The target is a DUF721 domain-containing protein.

Target sequence: MDRNNTFKLGDAIGAFLKGHQLEERFFEAILKADWRDLMGDKVADKTNDISLEKGCLILYMSSAPLRQQLRLKQSRMIDYLNQKIGRGREPIRKVLIR

Starting binder: SRERIKRRKVEVVAKLFYLRDILMSGDDDVSEEELREIYESIIRSMRELMDEIRMFLESSPNSERLRLLLRGLRSLVRAIEEVMQ

Backbone model:
Amino acid sequence: MDRNNTFKLGDAIGAFLKGHQLEERFFEAILKADWRDLMGDKVADKTNDISLEKGCLILYMSSAPLRQQLRLKQSRMIDYLNQKIGRGREPIRKVLIR
Amino acid sequence: SRERIKRRKVEVVAKLFYLRDILMSGDDDVSEEELREIYESIIRSMRELMDEIRMFLESSPNSERLRLLLRGLRSLVRAIEEVMQ
């Protein structure tokens, strides 16, 4: 198998996904679909909305104690989510909790 | 509709991630026949997405983002078909 031809197609796929922001919309969809399984019932019950914009995961939450708890663990949460859903990538670079 | 386009995008992206990982990592567990089936499955999904976008653009022609996506899909399908030859 020609390694150059493999890289060419692989690179074309990557450029296509990035150029059309398909990676971010895909990861956002996964986060929304799997949120309860990822974060547990207590967090999910208090999460009103999720969005992923330019690497920023925005969480809209209805519990002030839970918001504060998650803010204190932002770095761990980012690492955990990227490991679970990132497919070897790091789609989440920061979190805003509202 | 726009919801069908969203669902087809997720399907296409999942399959493209899978194919890219195989191509870039040299996964030895995937036979030549399995790889060909993956190519065919991805092309089918991409063509279905292209059809939905074309239909949407006939009634809503002002979406430049969807027009660019349609062009990108067409180009990528061509690239995959070339590798299959």

All structures and binding changes here come from a model's assessment of each predicted interface, not from measurement.

The first variant puts threonine in place of Val13, which contacts target Leu17, Leu22 and Phe26 from helix 1, and tyrosine in place of Leu68, which grazes target His20 from helix 3. It outperforms the starting binder in silico and becomes the reference, on which later mutations build. Thr13 keeps target Leu17 and Phe26, while Tyr68 rests against His20. The fuller ring contact may help, though either mutation could be responsible.

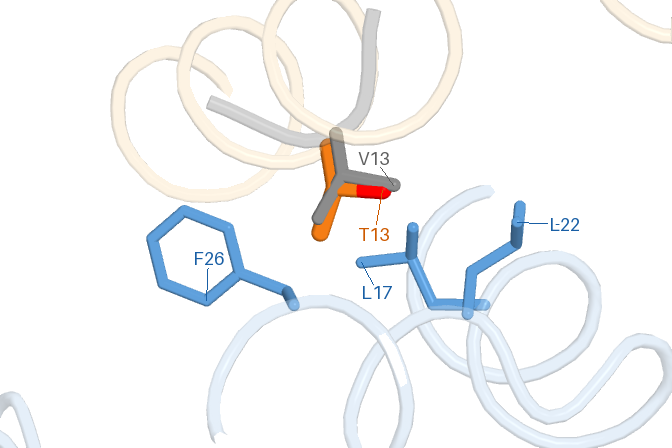
Threonine in place of Val13 near target Leu17, Leu22 and Phe26, with the old side chain gray, the new one orange and target residues blue. Throughout, dashed lines are the polar contacts of just the one model drawn; the text counts only contacts that most of the models share.

Next come phenylalanine in place of Asp21, which brushes target Arg89, and valine in place of Gly72, which skims target Phe16 and His20. The variant scores far below the reference. The model finds no reliable pose, leaving no contacts to explain the drop.

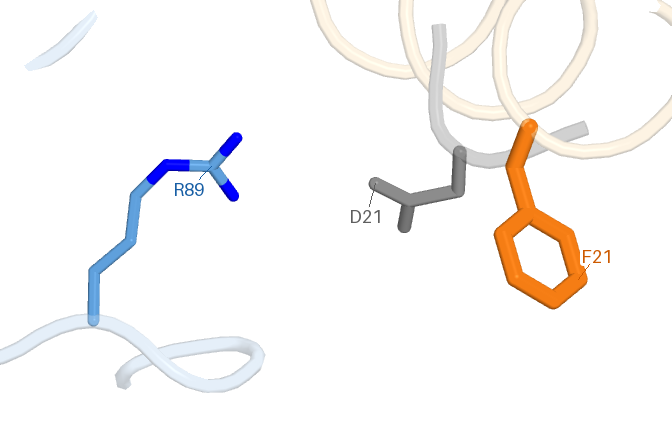
Phenylalanine in place of Asp21, overlaid on the reference pose beside target Arg89.

Methionine goes in place of both Thr13, which touches target Leu17 and Phe26, and Leu76, which meets target Ala12, Ile13 and Phe16 from helix 3. This variant underperforms in silico. Both methionines keep those partners and Met13 adds target Leu22, but binder Lys9, Phe17 and Arg20 lose target Leu22, Arg89 and Gly14, respectively. Longer side chains may nudge helix 1 out of position.

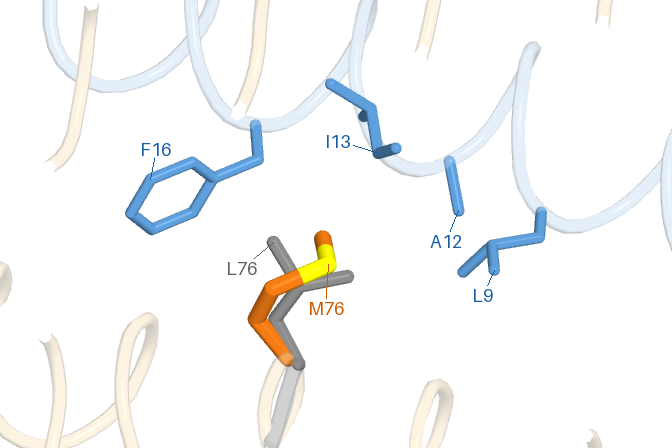
Methionine in place of Leu76, with target Leu9, Ala12, Ile13 and Phe16.

On helix 1, methionine in place of Phe17 is paired with isoleucine in place of Leu23. The phenylalanine contacts target Leu17, Glu23, Phe26, Phe27, Arg87 and Arg89, and the leucine target Thr6 and Leu9. The pair scores above the reference and is carried forward. Met17 retains target Glu23, Phe26, Phe27 and Arg89, Ile23 keeps both partners, and binder Thr13 gains target Leu22. Flexible methionine may fit more easily than a rigid ring, but its effect is not isolated.

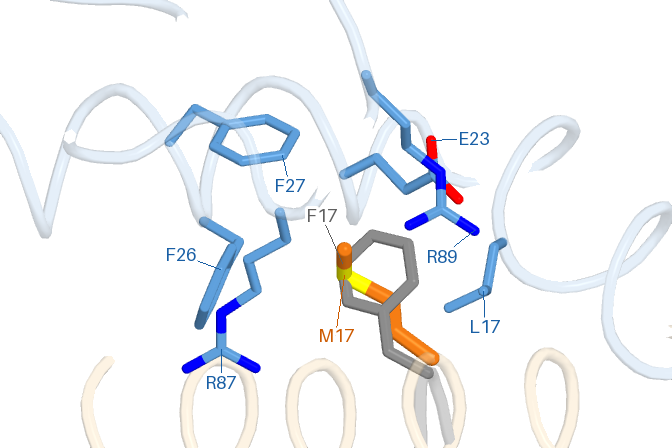
Methionine in place of Phe17, among target Leu17, Glu23, Phe26, Phe27, Arg87 and Arg89.

Another variant has isoleucine in place of Thr13, now against target Leu22 and Phe26, and glutamine in place of Gly72, just within reach of target Phe16 and His20. It underperforms badly in silico. Ile13 adds target Leu17 and Gln72 meets Phe16, while binder Lys9 loses target Leu22. One or both sites probably lack room for the added bulk.

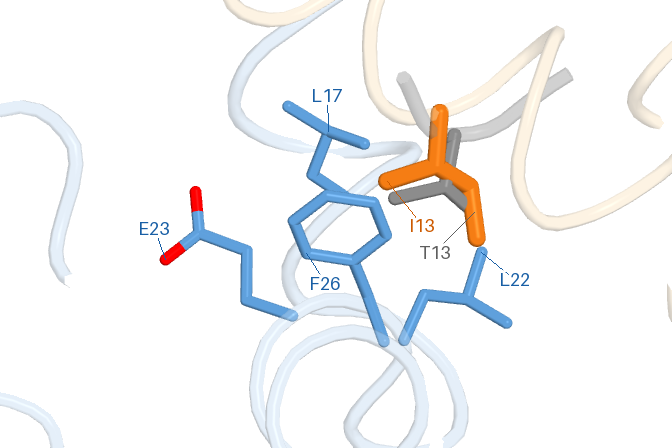
Isoleucine in place of Thr13, with target Leu17, Leu22, Glu23 and Phe26.

Phenylalanine in place of Val10, which touches target Phe26, comes with glutamate in place of Arg71, which has no lasting target contact. The variant outperforms the reference in silico, and both mutations stay. Phe10 spreads across target Phe26, Ala29 and Ile30, while Glu71 remains unengaged. Better coverage of this hydrophobic patch is the likely reason, although the charge reversal could contribute.

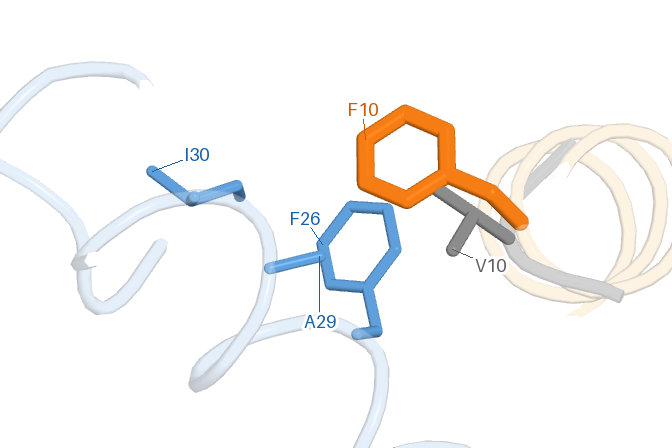
Phenylalanine in place of Val10, beside target Phe26, Ala29 and Ile30.

Two charge reversals follow: glutamate in place of Lys9, which leans on target Leu22, and arginine in place of Glu82, which has no regular target partner. The variant scores about level with the reference and is not kept. Glu9 forms a salt bridge with target Arg25, but binder Arg65 now sits near that same positive charge, perhaps cancelling the benefit. Arg82 finds no partner.

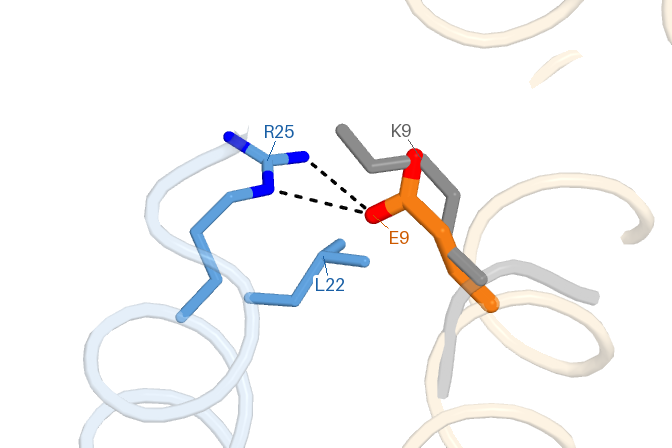
Glutamate in place of Lys9, with target Leu22 and Arg25.

The next variant carries phenylalanine in place of Thr13, which contacts target Leu22 and Phe26, and tyrosine in place of Met24, which lies on target Gly10. It scores far below the reference. Phe13 adds target Leu17 and Glu23, and Tyr24 hydrogen-bonds to target Gly10 and Asp11. However, binder Phe10, Ala14 and Met17 lose target Ile30, Phe26 and Glu23, respectively, suggesting that a ring at position 13 pries its neighbours away.

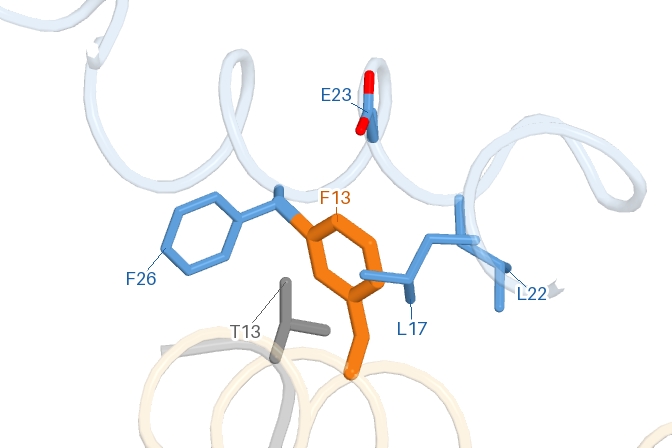
Phenylalanine in place of Thr13, among target Leu17, Leu22, Glu23 and Phe26.

Glutamate goes in place of Arg7, which lacks a consistent target contact, and asparagine in place of Arg20, which lies on target Ile13 and Gly14 near the like-charged Arg89. Predicted binding is essentially unchanged, and the reference stands. Asn20 keeps target Ile13 and hydrogen-bonds to the Gly10 backbone, while Glu7 stays free. The new hydrogen bond may only repay the cost of displacing water.

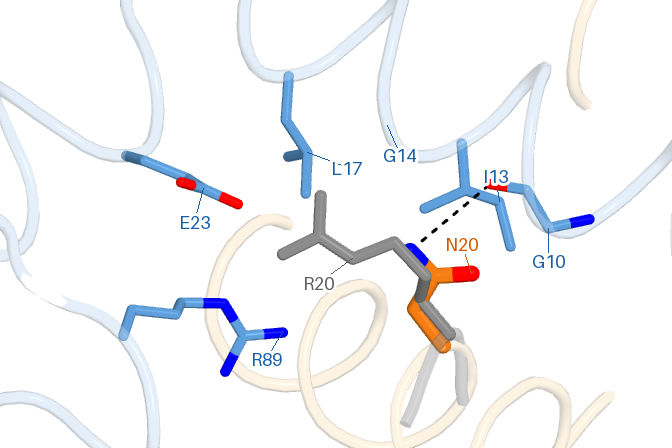
Asparagine in place of Arg20, near target Gly10, Ile13, Gly14 and Arg89.

Leucine in place of Arg20, over target Ile13 and Gly14, is combined with asparagine in place of Ile23, against target Thr6 and Leu9. The result roughly ties the reference in silico and is set aside. Leu20 covers target Gly10 and Ile13, Asn23 keeps only Thr6, and binder Met24 loses target Gly10. Relief of charge repulsion may balance the lost packing.

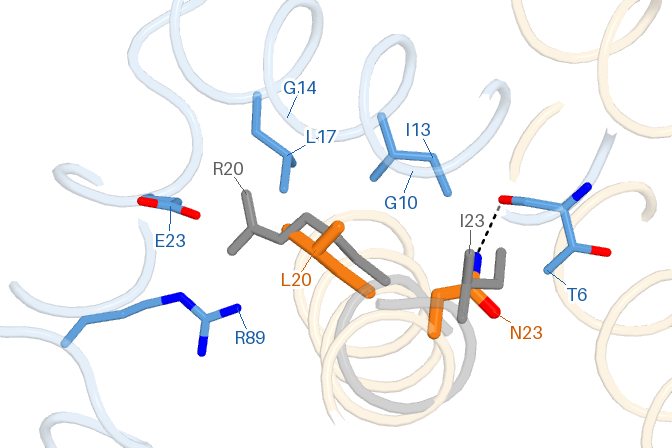
Leucine in place of Arg20 and asparagine in place of Ile23, near target Thr6, Gly10, Ile13 and Gly14.

Tryptophan in place of Phe10 accompanies lysine in place of Leu16. The phenylalanine covers target Phe26, Ala29 and Ile30, and the leucine target Ile13, Phe16 and Leu17. This variant falls far below the reference in silico, and the model cannot place it with confidence. Burying a charge among hydrophobic residues is a plausible cause, though tryptophan may also be too large.

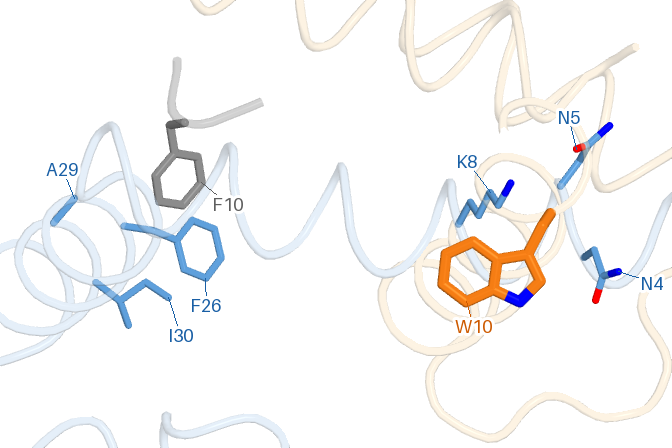
Tryptophan in place of Phe10, overlaid on the reference pose near target Phe26, Ala29 and Ile30.

Methionine then goes in place of Leu16, amid target Ile13, Phe16 and Leu17, with glutamine in place of Tyr68, against target His20. The variant scores on a par with the reference, which is retained. Met16 preserves the leucine's contacts, Gln68 only grazes target His20, and binder Lys9 loses target Leu22. Position 16 seems to accept a flexible hydrophobic substitute, and the ring at 68 appears dispensable here.

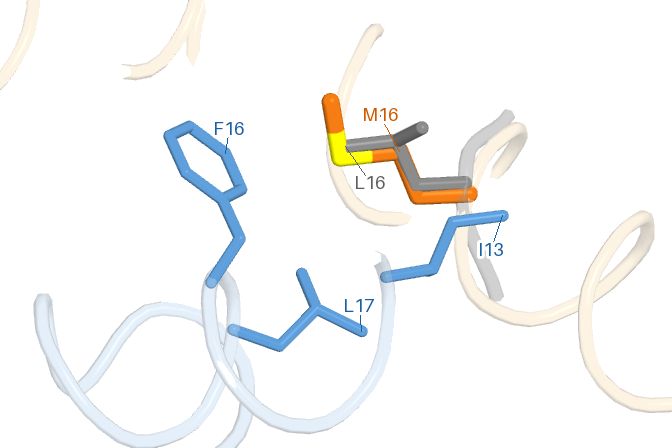
Methionine in place of Leu16, with target Ile13, Phe16 and Leu17.

On helix 3, valine goes in place of Leu76, which contacts target Ala12, Ile13 and Phe16, and tryptophan in place of Ala79, which brushes target Leu9. The pair underperforms by a wide margin in silico. The pose shifts, bringing both new residues onto target Leu22, while binder Phe10 and Tyr68 lose target Ile30 and His20. A shortened anchor, a bulky neighbour or both may unseat the helix.

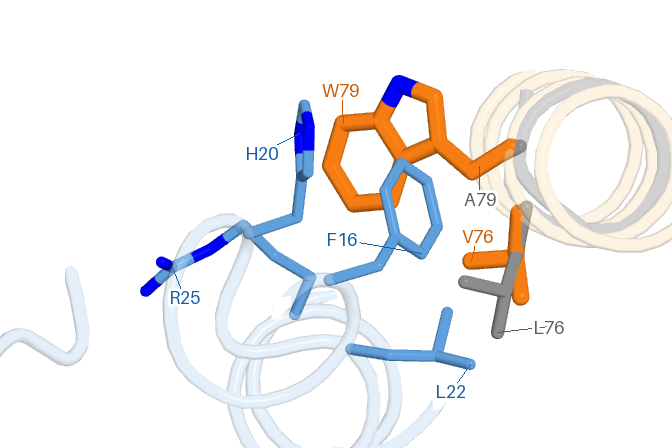
Valine in place of Leu76 and tryptophan in place of Ala79, with the old binder overlaid on the variant's pose near target Phe16, His20, Leu22 and Arg25.

Tyrosine in place of Arg20, which rests on target Ile13 and Gly14, joins isoleucine in place of Ala79, at the edge of target Leu9. Computed binding hardly moves, so neither is adopted. Tyr20 spans target Gly10, Ile13 and Gly14, and Ile79 sits against Leu9. Extra packing at these sites apparently adds little.

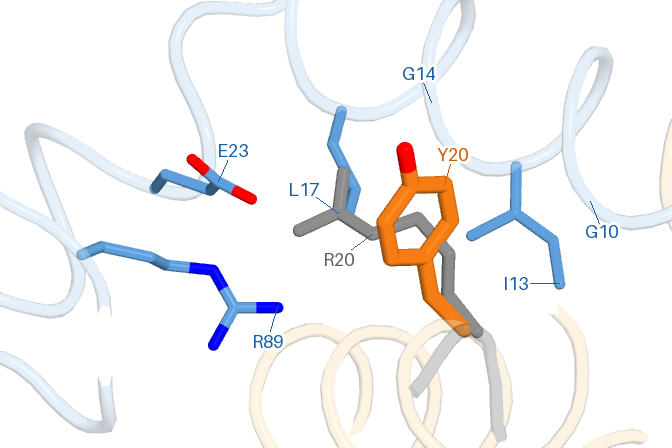
Tyrosine in place of Arg20, near target Gly10, Ile13, Gly14 and Arg89.

Valine in place of Met17 is tried with aspartate in place of Arg20. The methionine touches target Glu23, Phe26, Phe27 and Arg89, and the arginine target Ile13 and Gly14. The variant scores far below the reference. Val17 gains target Arg87 but loses Glu23 and Phe27, and binder Phe10 loses target Ile30. Asp20 forms a salt bridge with target Arg89 as binder Asp21 gives up its own. Valine may be too short, while the new bridge merely replaces another.

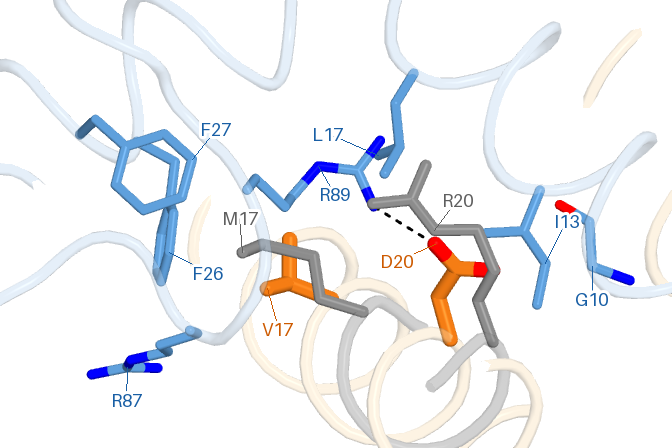
Valine in place of Met17 and aspartate in place of Arg20, near target Ile13, Phe26, Phe27, Arg87 and Arg89.

Tyrosine goes in place of Thr13, beside target Leu22 and Phe26, and phenylalanine in place of Leu16, beside target Ile13, Phe16 and Leu17. In silico, the variant underperforms heavily. No dependable pose emerges, so crowding by the two rings is only a guess, though one consistent with the other enlargements at position 13.

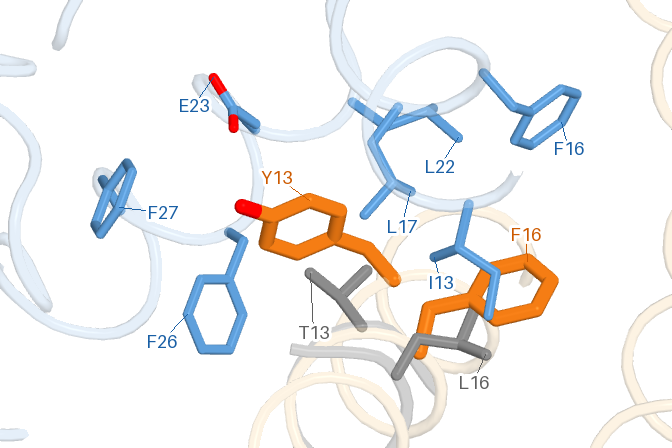
Tyrosine in place of Thr13 and phenylalanine in place of Leu16, near target Ile13, Phe16, Leu17, Leu22 and Phe26.

The best design carries Phe10, Thr13, Met17, Ile23, Tyr68 and Glu71. It scores far above the starting binder, with a confidently predicted interface.

Final binder: SRERIKRRKFEVTAKLMYLRDIIMSGDDDVSEEELREIYESIIRSMRELMDEIRMFLESSPNSERLRYLLEGLRSLVRAIEEVMQ

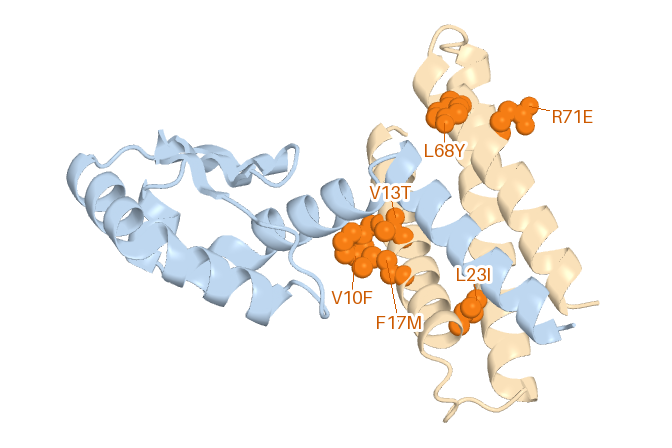
The final complex, with the target pale blue, the binder pale orange and side chains that differ from the start as orange spheres.

The predictions favor a largely hydrophobic face built from binder helices 1 and 3. On helix 1, that means phenylalanine at 10 over target Phe26, Ala29 and Ile30, a small residue such as threonine at 13, leucine or methionine at 16 against target Ile13, Phe16 and Leu17, and methionine at 17 reaching target Phe26 and Phe27. On helix 3, they favor keeping Gly72 and Leu76 near target Phe16. Binder Leu19, Leu69, Leu73, Ile80 and Val83, never varied, complete the face along target Leu9, Ile13 and Phe16. Binder position 20 is more permissive, accepting arginine, asparagine, leucine or tyrosine.

Because mutations come in pairs, individual preferences remain inferences. With that caution, the predictions argue against added bulk at binder positions 13 and 72, lysine or a ring at 16, valine at 17 or 76, phenylalanine at 21, and tryptophan at 10 or 79. New salt bridges and hydrogen bonds bring no evident predicted gain in these variants, so the fit of the hydrophobic face comes first.